Engineer: The target is a DUF3224 domain-containing protein from Pseudomonadota.

Target sequence: MKNFLITFLLTLFAVSSMASDHKKSSITFTERQPSAKMEITSVQLKKGGGIIMAEGTMGEYGRVYTTFELTADSGRAGGLVTGEGRGFGPDGYFGYASFSGVYHREGTTFTMYTLVRLDDGTQNLDKIIFDGFTRTLTHDVHIVR

Starting minibinder: SKVDELEDFFLGLAKQLIDDPDKLKKAEKEIKKYAKEAKAKGTVDAAKEFVYKGFEVLEKYSN

Predicted structure:
């Protein structure tokens, strides 16, 4: 899918260009599968942002832990997100990823778009949706070639 | 810094998406310029603007 990033860029710029005086915080993706479902296990609040930790089990693929650091922009409805992930497999597998991106909050729902680099050098574009009230987080992974 | 991390991601994406060596050099130069500008401002808003400029650069040179 060599046009995936171009489609993403055009959608992002079109939405940004068409927004009159407010930067659109949503990015539209055609959701592909699979999604990973995780639970928020910790929230550490700080002035201008916070750190959110999440954990999920992938059955025989193992357990994944993620840390998200959110830093609010001046409007406080959005900002930057950075973070790390670790995966632990039942056969002793260990994997890591790092990511950086942007987020937008509407009500209790945060939508995040992250650039992800895995330890094998591959890069993903993730759409992450989490809700502060329900403590649930899901993300959709899109492979960037 | 957060801008440094984003810059590294965009430089990596440029190498993945841009086949023409001359266009790649131009894209890398522009990404580095915008990163420097965002770091000089030092605000979260400037870093977010850098993200959008980074995607603009990739679109400009990825064909």
């Amino acid at each position: 899918m060599k046009n995936f990033l171009i489609t993403f860029l055009l959608t992002l710029f079109a939405v940004s260009s068409m927004a009159s005086d407010h930067k659109k915080s949503s990015i539209t993706f055609t959701e592909r599968q699979p999604s990973a479902k995780m639970e928020i296990t910790s929230v550490q609040l700080k002035k201008g942002g916070g750190i959110i930790m999440a954990e999920g089990t992938m059955g025989e693929y193992g357990r994944v832990y993620t840390t998200f650091e959110l830093t609010a922009d001046s409007g406080r409805a959005g900002g930057l997100v950075t973070g790390e992930g670790r995966g632990f497999g039942p056969d002793g597998y260990f994997g890591y990823a790092s990511f950086s991106g942007v987020y937008h909050r509407e009500g209790t729902t945060f939508t995040m778009y992250t650039l992800v680099r895995l330890d094998d050098g591959t890069q993903n574009l993730d759409k992450i949706i989490f809700d502060g009230f329900t403590r649930t987080l899901t993300h959709d992974v899109h492979i960037v070639r | 810094s957060k801008v440094d991390e984003l810059e590294d991601f965009f430089l990596g994406l440029a190498k993945q998406l841009i086949d023409d060596p001359d266009k790649l050099k131009k894209a890398e130069k522009e990404i580095k310029k915008y990163a420097k500008e965002a770091k000089a401002k030092g605000t979260v808003d400037a870093a977010k603007e850098f993200v959008y400029k980074g995607f603009e650069v990739l679109e400009k040179y990825s064909n």

Analyst: All structures and outcomes here are predictions, and real binding may differ.

Engineer: The first trial is Glu59Phe, in the binder's third helix. What happens?

Analyst: It is expected to hurt. Glu59 has no steady target contact, and the variant cannot be placed reliably on the target, so contacts don't explain the loss.

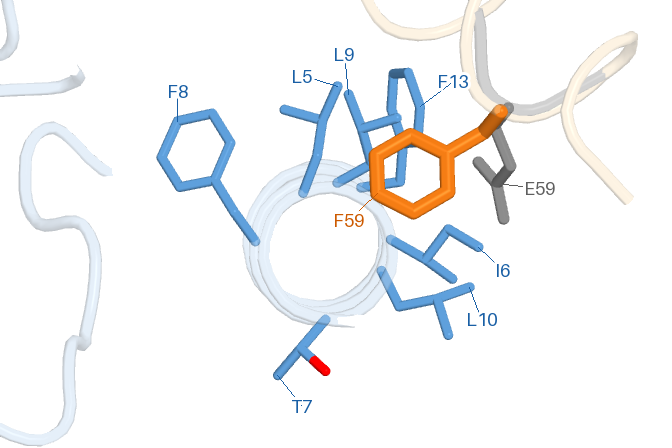
Glu59Phe near target Phe8, Leu9 and Phe13, with the old side chain gray, the new one orange and target residues blue. Each close-up shows one of several predicted models, with close polar atoms joined by dashes; some don't hold up in repeat predictions, and the text doesn't count them.

Engineer: What about Val44Tyr, in the same helix?

Analyst: Predicted binding is weaker. Val44 rests against target Ala72, Asp73 and Leu80. The variant's placement is uncertain, but tyrosine may be too bulky there.

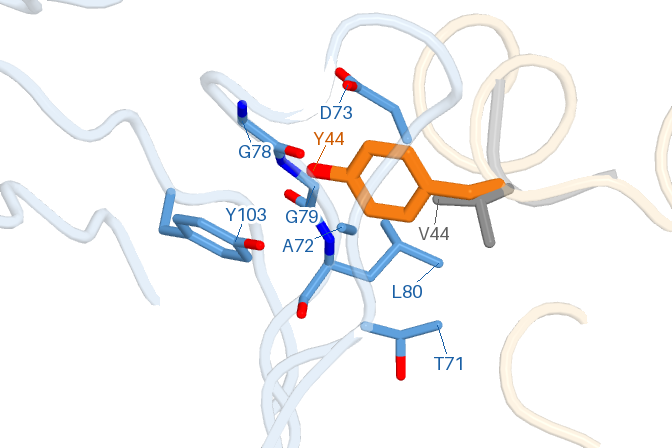
Val44Tyr with target Ala72, Asp73 and Leu80.

Engineer: And Asp8Ala, in the first helix?

Analyst: Predicted binding is about the same, so Asp8 stays. It forms a salt bridge and a backbone hydrogen bond with target Arg117, which alanine only grazes. That pairing appears dispensable, though a new contact between binder Lys48 and target Val102 may compensate.

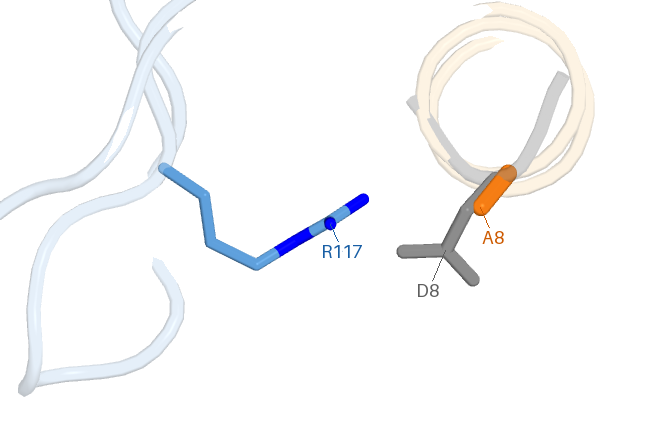
Asp8Ala beside target Arg117.

Engineer: How does Glu56Val fare, in the third helix?

Analyst: This mutation is expected to hurt. Glu56 makes no consistent contact with the target, and the variant has no dependable bound arrangement, leaving the cause unclear.

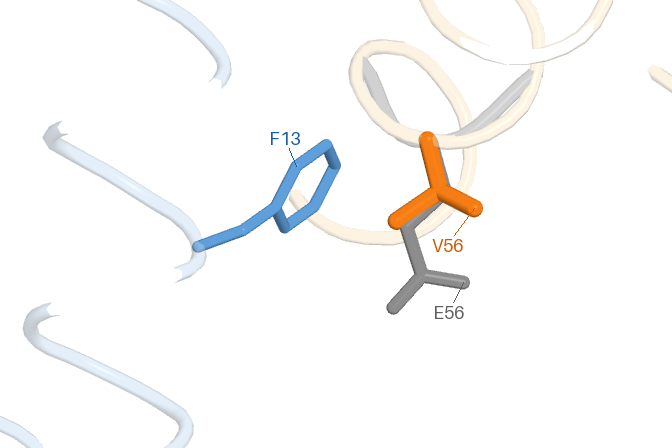
Glu56Val near target Phe13.

Engineer: What does Glu5Asn do in the first helix?

Analyst: It is expected to help, and this variant becomes the parent for the next trial. Glu5 hydrogen-bonds to target Ser100, whereas asparagine hardly reaches it. The benefit may arise elsewhere: binder Gln16 gains a hydrogen bond to the backbone of target Gln123, and binder Lys48 meets target Val102, although some other contacts disappear.

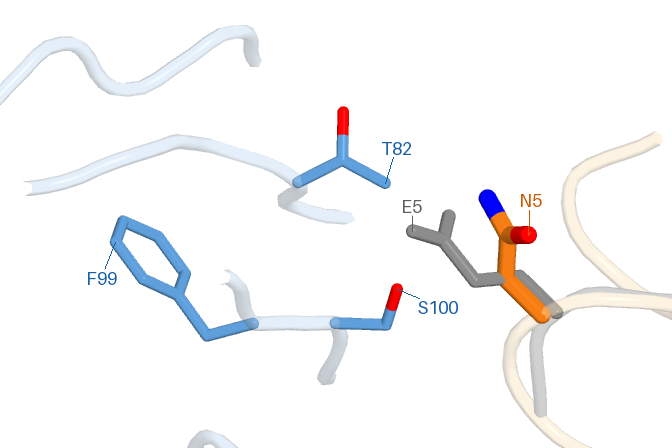
Glu5Asn with target Thr82, Phe99 and Ser100.

Engineer: And Lys2Ile, near the start of that helix?

Analyst: Predicted binding is much weaker than the parent's. Lys2 lies against target Leu80, while the variant finds no convincing position. This site may need a long, flexible side chain with a charged tip.

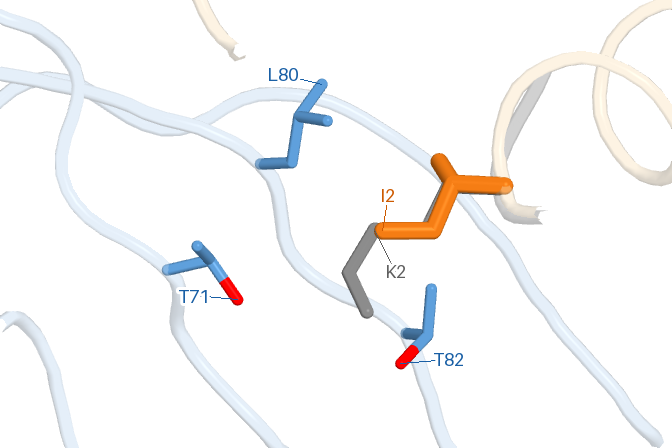
Lys2Ile with target Thr71, Leu80 and Thr82.

Engineer: What comes of Phe9Arg, further along the helix?

Analyst: Predicted binding is much stronger, making this the new parent. Phe9 sits against target Phe99, Ser100 and Leu115 through Arg117. Arginine keeps much of that packing and adds hydrogen bonds to the side chain of target Ser98 and the backbones of target Ser98 and Leu115. Its long stem probably covers the strands while its tip satisfies polar groups that a phenyl ring cannot. Binder Lys2 and Asn5 also gain hydrogen bonds, to target Thr71 and Ser100 respectively.

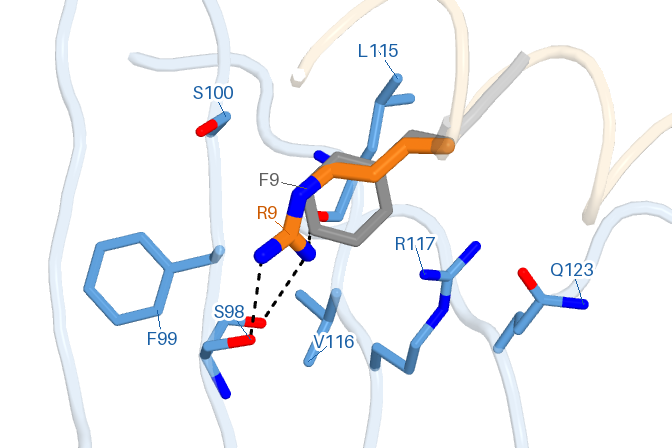
Phe9Arg with target Ser98, Phe99, Ser100, Leu115 and Arg117.

Engineer: How about Ser62Ala, in the binder's tail?

Analyst: Little change is expected, and Ser62 stays. Serine has no steady target partner. Alanine touches target Ile27, but binder Glu59 loses its contact with that residue, so the changes may cancel.

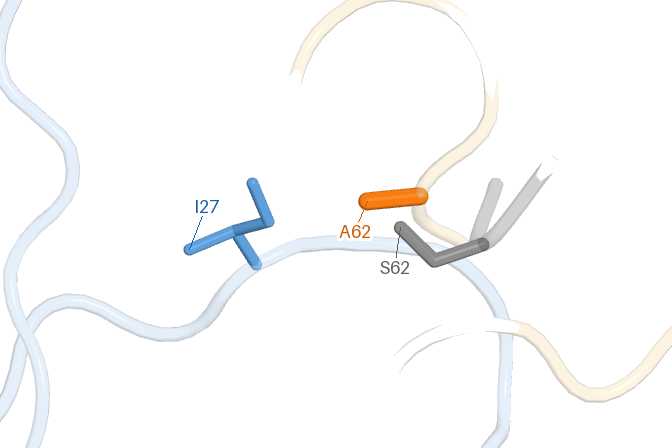
Ser62Ala beside target Ile27.

Engineer: What happens with Lys2Arg?

Analyst: Predicted binding holds level, so the parent keeps lysine. Lys2 hydrogen-bonds to target Thr71 and touches target Leu80, while arginine simply leans on Thr71. Together with the isoleucine trial, this suggests that length or charge matters more than that hydrogen bond.

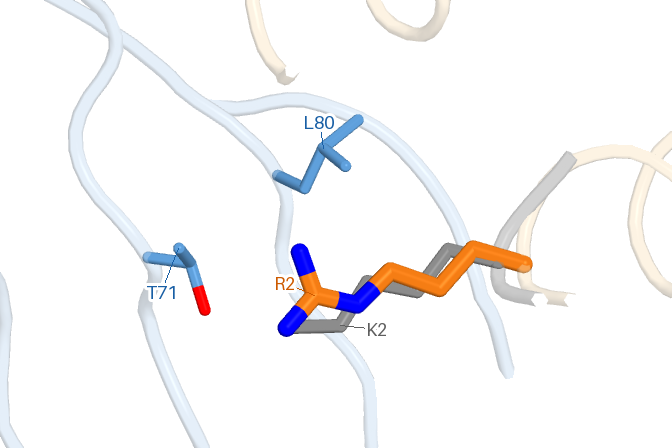
Lys2Arg with target Thr71 and Leu80.

Engineer: And Phe10Ser, in the first helix?

Analyst: The mutation is expected to help and is carried forward. Phe10 presses against target Leu115, which serine only brushes. Binder Leu13 also loses contact with that leucine, while binder Gln16 settles against target Gln123. A smaller residue may let the helix seat more comfortably.

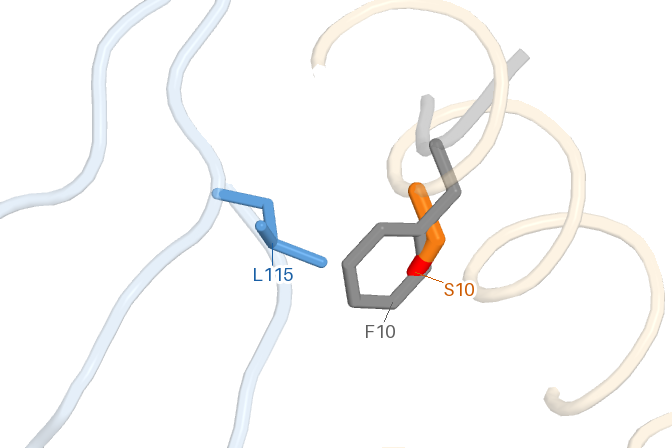
Phe10Ser beside target Leu115.

Engineer: What does Leu17Phe do, later in that helix?

Analyst: It leaves predicted binding essentially unchanged and is not kept. Leu17 contacts target Val144, whereas phenylalanine just skims target Gln123. Binder Leu13 regains its contact with target Leu115, perhaps offsetting the loss.

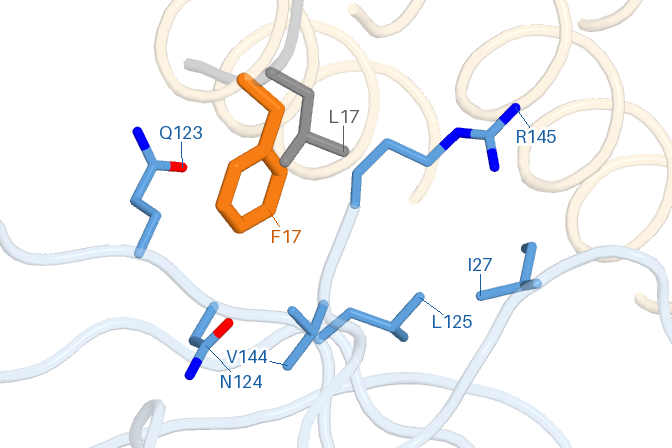
Leu17Phe with target Gln123, Val144 and Arg145.

Engineer: How does Asn5Gly compare with the parent?

Analyst: Predicted binding is weaker. Asn5 hydrogen-bonds to target Ser100, and glycine makes no lasting contact. The hydrogen bond from binder Lys2 to target Thr71 goes too. Glycine's flexibility may also loosen the helix.

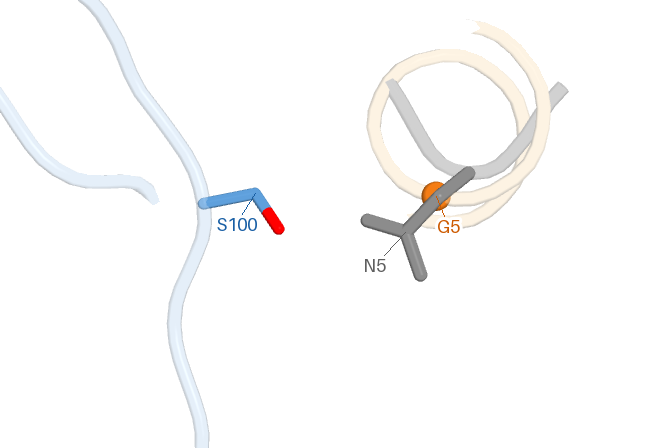
Asn5Gly beside target Ser100.

Engineer: And Asn5Glu, which restores the starting residue?

Analyst: No real change is expected, so Asn5 remains. Both residues hydrogen-bond to target Ser100 here. Asparagine's earlier advantage therefore seems to depend on context, since it is not evident with binder Arg9 and Ser10 in place.

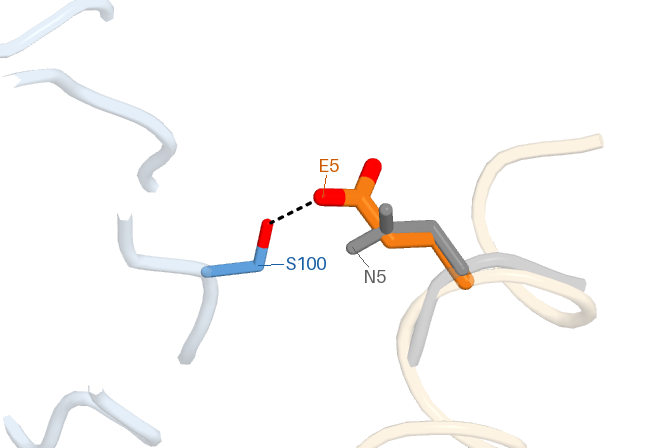
Asn5Glu beside target Ser100.

Engineer: What does Val44Tyr do on the current parent?

Analyst: It is expected to hurt badly. Valine fits against target Thr71, Asp73 and Leu80. Tyrosine loses the Asp73 contact, as does neighbouring binder Asp45, which also gives up its hydrogen bond to the backbone of target Ser74. The large ring probably pushes this stretch away from the target's loop, which would fit both tyrosine trials.

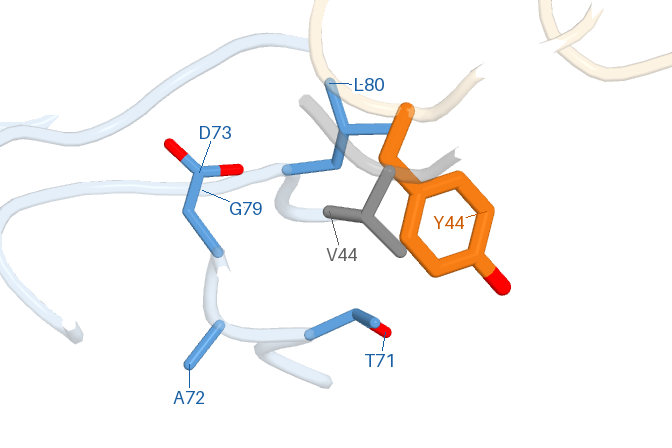
Val44Tyr with target Thr71, Asp73 and Leu80.

Engineer: What about Arg9Pro?

Analyst: Predicted binding is far weaker. Arginine's hydrogen bonds to target Ser98 and Leu115 vanish, leaving proline with only packing against Leu115. Binder Asp8 also loses its salt bridge to target Arg117. Proline lacks the backbone hydrogen that a helix uses for bonding, so it may distort this segment as well.

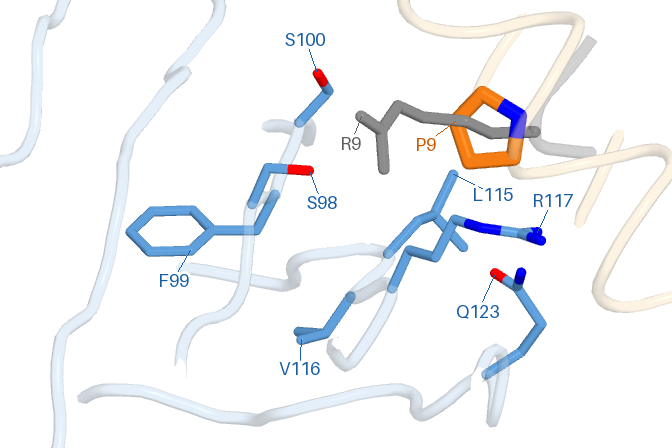
Arg9Pro with target Ser98, Phe99, Leu115 and Arg117.

Engineer: And Ser10Arg?

Analyst: That is expected to hurt a great deal. Arginine lies against target Leu115, which serine scarcely meets, but binder Gly12 and Leu13 lose their contacts with target Gln123. Both phenylalanine and arginine touch Leu115 more and fare worse than serine, suggesting that bulk here disturbs the helix's fit.

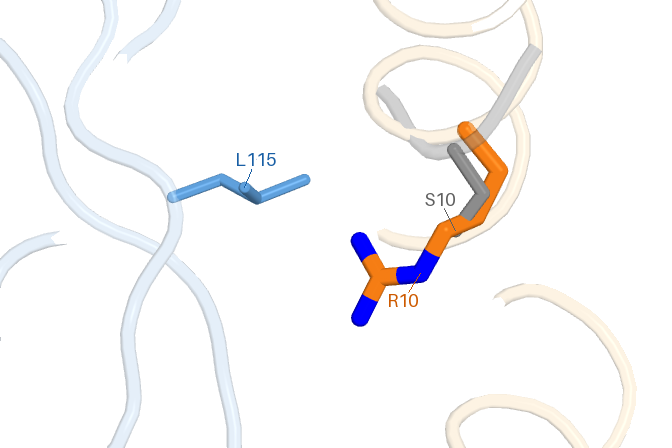
Ser10Arg beside target Leu115.

Engineer: Which design is best overall?

Analyst: The one carrying Glu5Asn, Phe9Arg and Phe10Ser, whose predicted binding is much stronger than the starting design's.

Final sequence: SKVDNLEDRSLGLAKQLIDDPDKLKKAEKEIKKYAKEAKAKGTVDAAKEFVYKGFEVLEKYSN

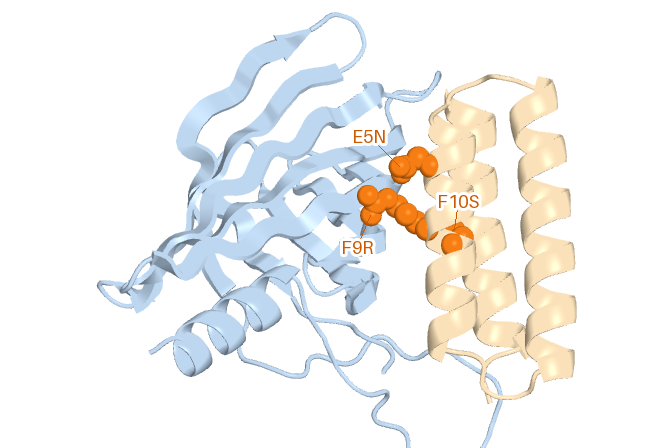
The final complex, with the target pale blue, the binder pale orange and the changed side chains Asn5, Arg9 and Ser10 as orange spheres.

Engineer: What does this target want from a binder?

Analyst: The predictions favor two helices lying against its strands and nearby loops. On the binder's first helix, they most clearly favor Arg9, which combines packing with hydrogen bonds to target Ser98 and Leu115, despite the like charge of target Arg117 nearby. They also prefer a small residue such as serine at position 10, lysine or arginine at position 2, and asparagine or glutamate at position 5 to reach target Ser100.

On the third helix, they favor compact Val44 against target Leu80. Binder Lys48 pairs with target Asp73, and binder Phe55 covers target Tyr113, Leu115 and Leu125, though no trial tests either position.

The predictions argue against bulk at binder positions 10 and 44, isoleucine at 2, glycine at 5, proline at 9, and the hydrophobic replacements tried for Glu56 and Glu59.